# A nanobody against Myxococcales dihydroorotate dehydrogenase

The target is dihydroorotate dehydrogenase from a Myxococcales bacterium.

Target sequence: MTSKPVYRILTNDEWRIARKKGFISANQADRKDGFIHLSSQETFLETAGRYYNPKDHPWVVELAPEKLMGEIRWELVGARKDIFPHFYGVEIPLMAVRAVARLCWGASGVCVQSWSSAQ

Starting nanobody, numbered sequentially along the chain: QVQLQESGGGLVQAGGSLRLSCAASGRTFSRGAMGWFRQAPGKEREFVTAIDGITGFTNYADSVKGRFTISRDNAKNTAYLQMNSLKPEDTAVYYCAGQLYADDTDNYGDIYWGQGTQVTVSS

All structures and binding effects here are model predictions, and experiments might show something different.

## Around the target's E91

What happens when A33S adds a hydroxyl to CDR1? The binder's A33 packs against the target's E91 and hydrogen-bonds to it through the backbone. Predicted affinity falls sharply, and the starting design remains the incumbent, the best so far. The variant cannot be placed on the target with confidence, so no contacts explain the loss, though a snug site may poorly accommodate a polar group.

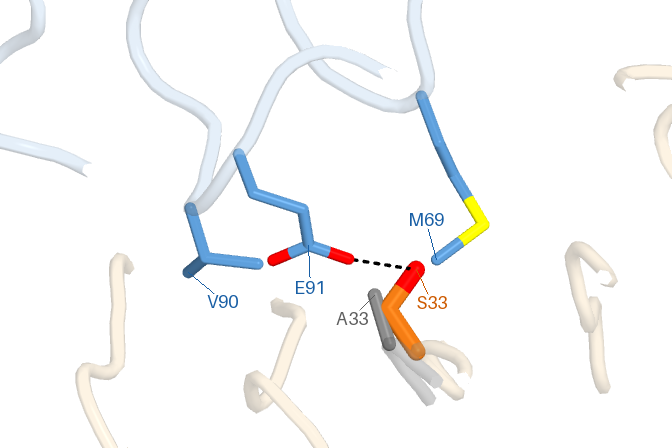
A33S is shown with the target's M69, V90 and E91, with the old side chain in gray, the new one in orange and target residues in blue. These views use one predicted model apiece and draw its polar contacts as dashes; the text counts only contacts that most of the models share.

How does G32R/F57T/Y101E fare, with a substitution in each CDR? The binder's G32 grazes the target's E91, F57 lies against the target's A26, R31 and V90, and Y101 rests on the target's F23. This design ranks far worse, again with no reliable binding arrangement. Removing the aromatic rings probably sacrifices nonpolar contact, but the cost cannot be assigned to any one substitution.

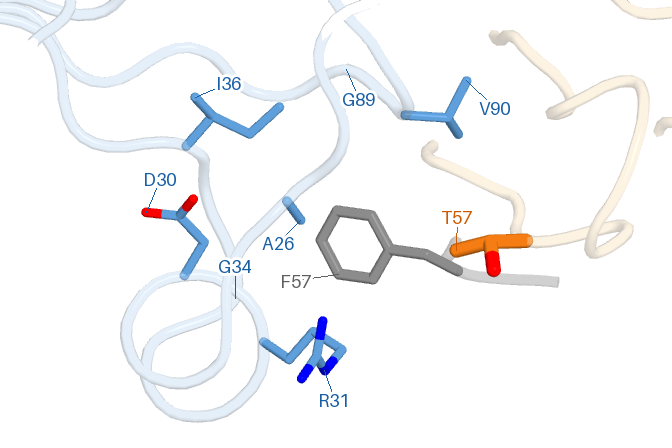
F57T is shown among target residues including A26, R31 and V90.

What about G32A alone, which adds just a methyl where the binder brushes the target's E91? The calculation strongly disfavors it and finds no dependable placement. Since both designs that replace G32 behave this way, CDR1 may need a backbone shape that glycine adopts easily, or may lack room for a side chain.

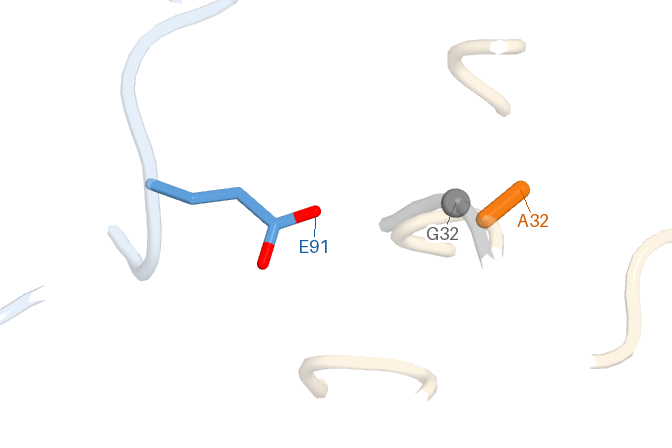
G32A is shown beside the target's E91.

In CDR2, the binder's D52 packs on the target's V90, with its negative charge close to the target's E91. What does D52S do? Predicted affinity rises greatly, and this design becomes the incumbent. Serine keeps the V90 contact and hydrogen-bonds to E91, so a repulsion has probably given way to an attraction. Elsewhere, the binder's framework residue F37 gains contact with the target's G70, while A33 loses its backbone bond to E91.

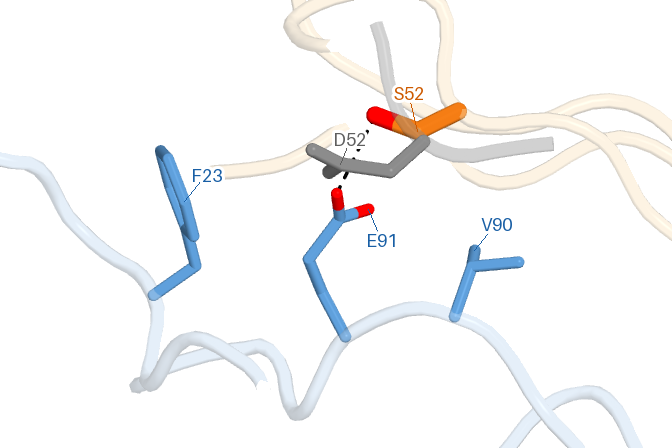
D52S is shown with the target's F23, V90 and E91.

## Near the target's M69, G89 and M95

With S52 carried forward, where does A33F/N59P/Y108V land? The binder's A33 now only skims the target's M69 and V90. In CDR2, N59 packs on the target's Y88 and G89 and hydrogen-bonds to the backbone of G34 and G89, while Y108 in CDR3 grazes the target's M95.

The design comes out far behind in the prediction. F33 packs on M69 and V90, P59 touches G89 and V90 without the hydrogen bonds, and V108 still grazes M95. The binder's F47 and F57 gain contacts, but its R31 loses a bond to the target's K21 backbone, and its Y101 leaves the target's P93. Proline may strain the binder's backbone, or phenylalanine may crowd position 33; this design cannot separate the possibilities.

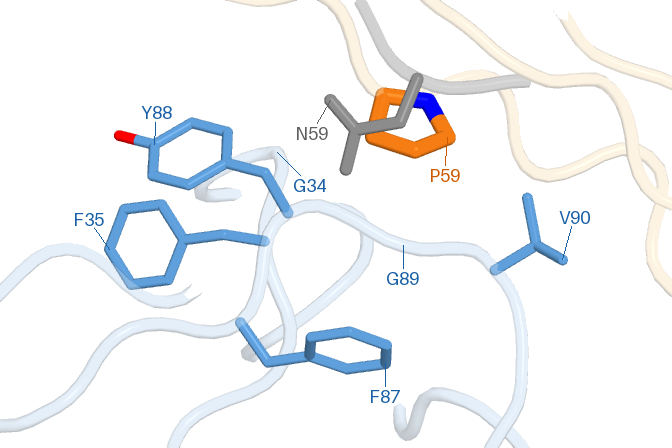
N59P is shown with target residues including G34, Y88, G89 and V90.

The binder's G98, at the base of CDR3, makes only glancing contact with the target's M69. What follows from G98W? Predicted affinity is lower. Tryptophan engages M69 no more than glycine did, and the binder's neighboring A97 loses its packing on that methionine. The large ring likely disturbs the base of the loop without gaining anything in return.

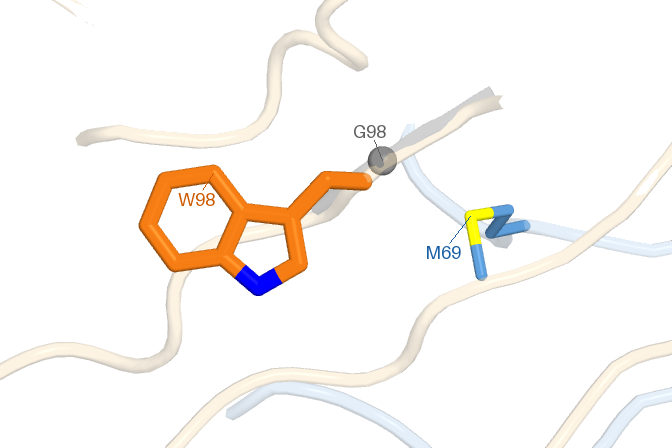
G98W is shown with the target's M69.

Further along CDR3, does G109S matter, given that the glycine lightly touches the target's K67 and M95? Predicted affinity is about the same, and the incumbent stays. Serine packs on M95, but this small contact apparently adds little.

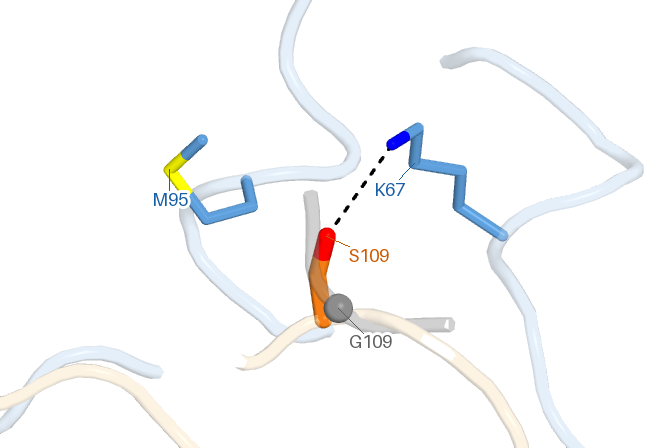
G109S is shown with the target's K67 and M95.

How does CDR3 respond to A97S/Y108F/G109D? The binder's A97 packs on the target's M69, Y108 skims M95, and G109 skims both K67 and M95. Predicted affinity falls a long way. The binder shifts on the target: S97 only brushes M69, F108 has no lasting contact, D109 grazes M95, and F37 loses the target's G70. Polar or charged groups beside the methionines may be unwelcome, although no substitution is isolated here.

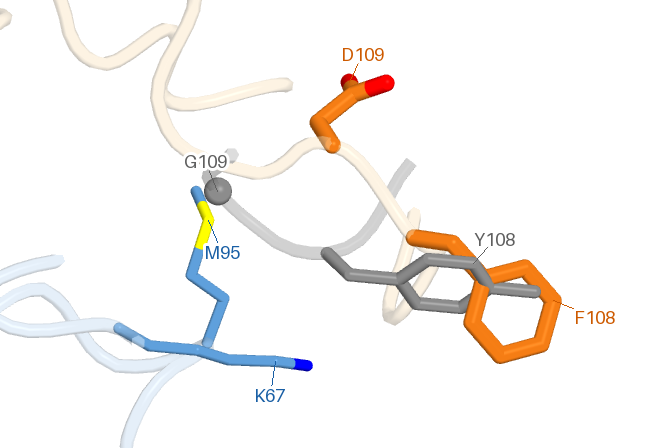
Y108F and G109D are shown with the target's K67 and M95.

## The loops and the target's V90 patch

Back in CDR2, F57 of the incumbent lies against the target's R31 and V90. What does the hydroxyl of F57Y change? The calculation favors this design, which becomes the incumbent. Tyrosine keeps those contacts and also reaches the target's A26. The binder's T55 gains packing on the target's F23, while its D62 loses a salt bridge to the target's R73. The likely benefit is a slightly longer aromatic side chain covering more of this partly polar surface.

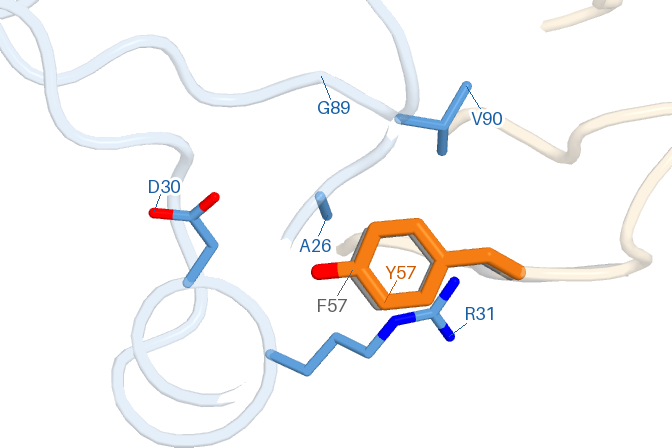
F57Y is shown with the target's A26, D30, R31, G89 and V90.

With S52 and Y57 in place, what comes of A102G, at a CDR3 position that has no steady contact with the target? The ranking hardly moves, and the substitution is not kept. Glycine makes no stable contact either, which suggests that the methyl contributes little to the interface.

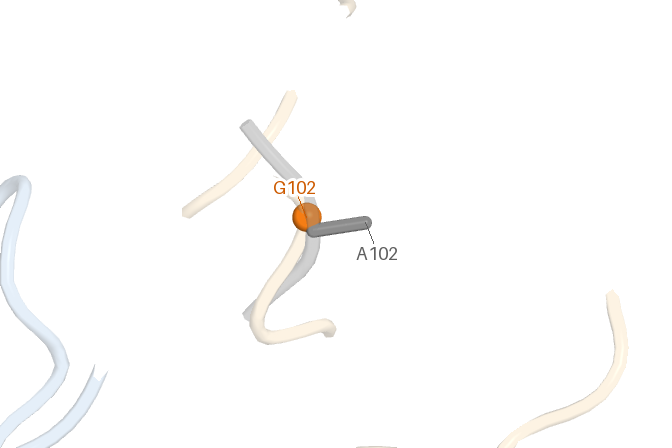
A102G is shown with no target residue close enough to be drawn.

What is the effect of R31D/G56D/N59V? The binder's R31 in CDR1 and G56 in CDR2 have no persistent target contacts, whereas N59 packs on the target's G89 and hydrogen-bonds to the backbone of G34 and G89.

Predicted affinity is higher, and all three substitutions pass into the new incumbent. Neither aspartate holds a contact, while V59 trades the hydrogen bonds for packing on the target's Y88, G89 and V90. The binder's F47 gains a backbone hydrogen bond to the target's E71, though A50 loses V90 and T55 loses F23. Valine suits both a strand and a nonpolar patch, making it a plausible contributor. The added negative charge could also act at a distance, however, so the credit belongs to the set.

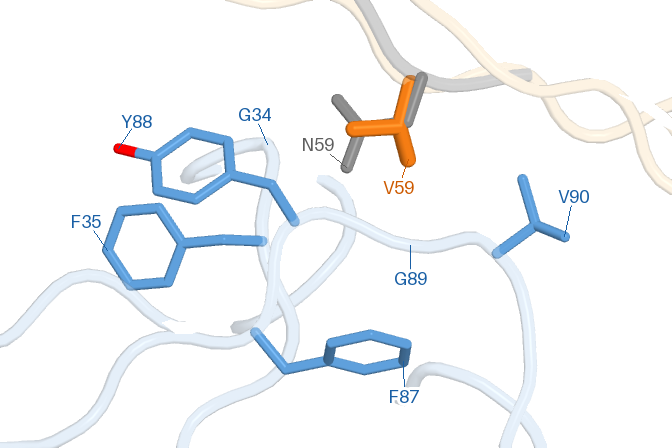
N59V is shown with target residues including G34, Y88, G89 and V90.

What if S52F/V59L/Q99Y enlarges three interface side chains? The binder's S52 touches the target's V90 and bonds to E91, V59 covers Y88, G89 and V90, and Q99 in CDR3 packs on M69 while bonding to the K67 backbone.

This design ranks much worse. The binder shifts, none of the new side chains keeps a steady contact, and framework residues F37 and F47 lose their hold on the target's G70 and E71, respectively. The added bulk probably does not fit the original arrangement, though which substitution matters most is unresolved.

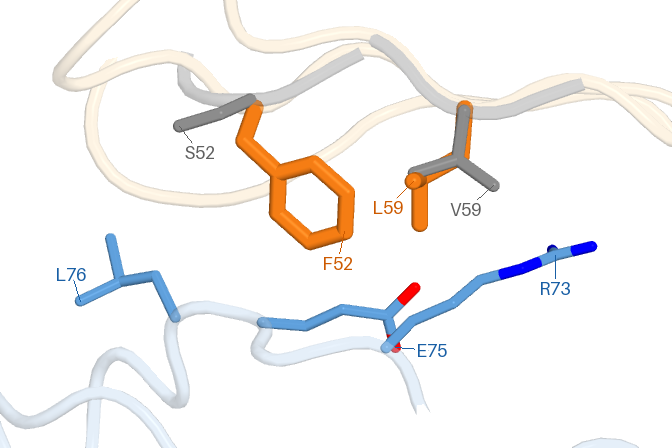
V59L and S52F are shown with the target's R73, E75 and L76, with the old binder laid onto the new pose.

## The target's M95 and E91

The incumbent's Y108 now packs on the target's M95. What does Y108F do on its own? Predicted affinity is essentially unchanged, so tyrosine stays. F108 gives up the M95 packing and makes a backbone hydrogen bond to the target's K67. The hydroxyl seems dispensable, which hints that the loss with A97S/Y108F/G109D came from the other substitutions, although the background differs.

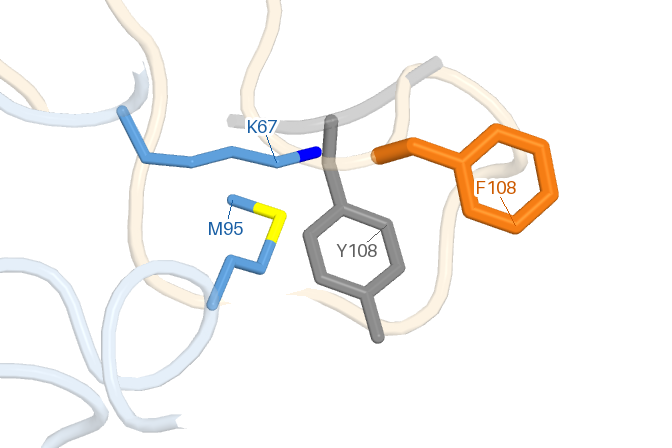
Y108F is shown with the target's K67 and M95.

Also in CDR3, L100 just reaches the target's M95. How does L100F compare? It comes out behind in the prediction. Phenylalanine finds no steady partner, and the binder's adjacent Y101 loses its packing on the target's P93. The ring may alter the loop's shape enough to displace that tyrosine.

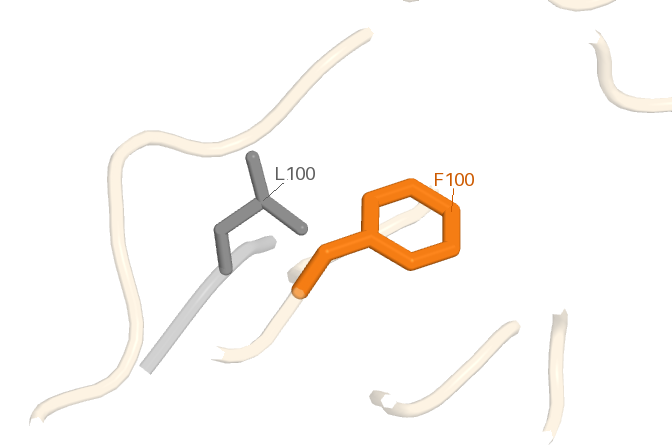
L100F is shown with no target residue near enough to be drawn.

And Y108I, which swaps the binder's ring on the target's M95 for a branched aliphatic side chain? The calculation rates it about level with the incumbent, which is retained. Isoleucine makes no lasting target contact, so packing from this position probably contributes little.

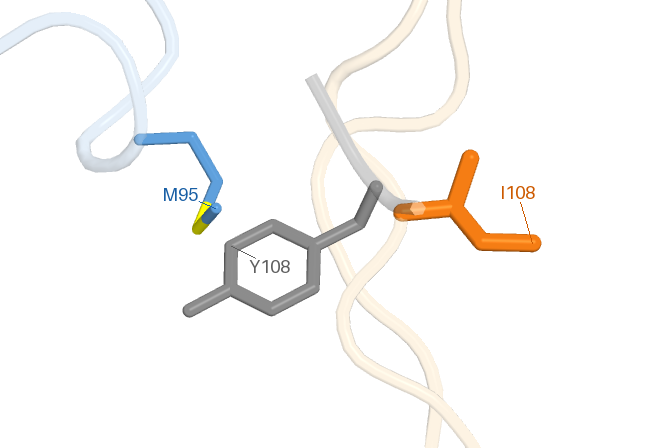
Y108I is shown with the target's M95.

In CDR2, the incumbent's T55 hydrogen-bonds to the target's E91. What happens with T55D? Predicted affinity barely changes, and threonine stays. Aspartate forms a salt bridge with the target's R31 but also brings a like charge close to E91. The new attraction plausibly offsets the repulsion and the lost hydrogen bond.

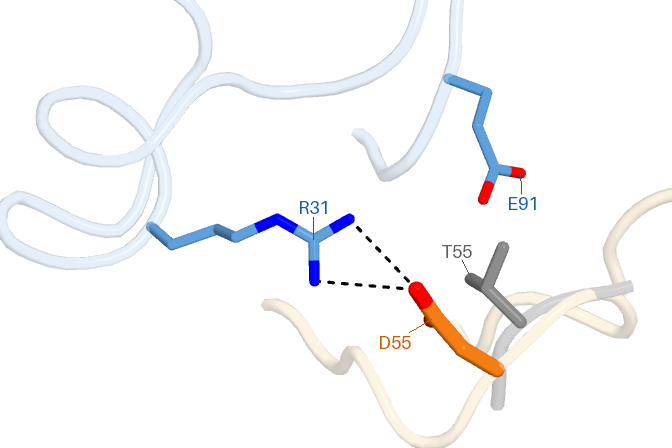
T55D is shown with the target's R31 and E91.

## What this target wants

The best design overall carries R31D/D52S/G56D/F57Y/N59V. Its predicted affinity is far higher than that of the start, and its interface is modelled with confidence.

Final sequence: QVQLQESGGGLVQAGGSLRLSCAASGRTFSDGAMGWFRQAPGKEREFVTAISGITDYTVYADSVKGRFTISRDNAKNTAYLQMNSLKPEDTAVYYCAGQLYADDTDNYGDIYWGQGTQVTVSS

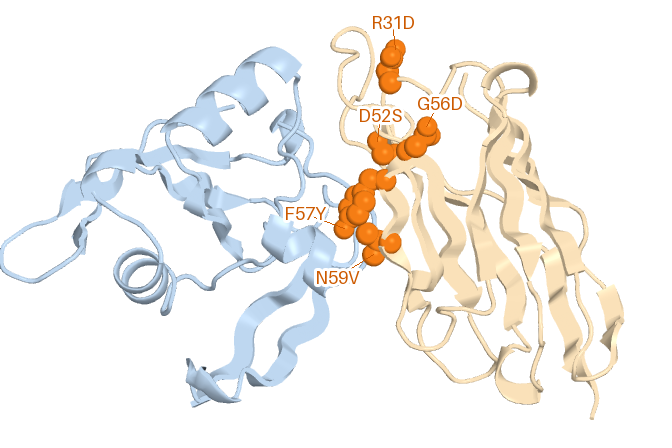
The whole final complex is shown with the target in pale blue, the binder in pale orange and the side chains that differ from the start as orange spheres.

The predictions favor neutral hydrogen-bond donors around the target's E91, supplied by the binder's S52, T55 and Y101. A small, uncharged side chain at position 52 gives the clearest gain. At position 55, an acid merely breaks even, apparently because the target's R31 is within reach.

Around this polar center, the predictions favor close nonpolar packing. The binder's Y57 covers the target's A26, R31 and V90, and V59, supported only as part of a combination, lies on Y88, G89 and V90. The binder's I54 and Y101 meet the target's F23, with Y101 also on P93. Its F37, A97, Q99 and I111 surround the target's M69, Q99 bonds to the K67 backbone, and F47 rests on G70, E71 and Y88. Several of these binder residues are never varied alone, so their importance is inferred from their contacts.

The calculation favors keeping the binder's G32 and A33, and avoiding an acid at 52, large rings at 98 and 100, and simultaneous added bulk at 52, 59 and 99. Positions 102, 108 and 109 tolerate the single substitutions tried, but offer no predicted gain.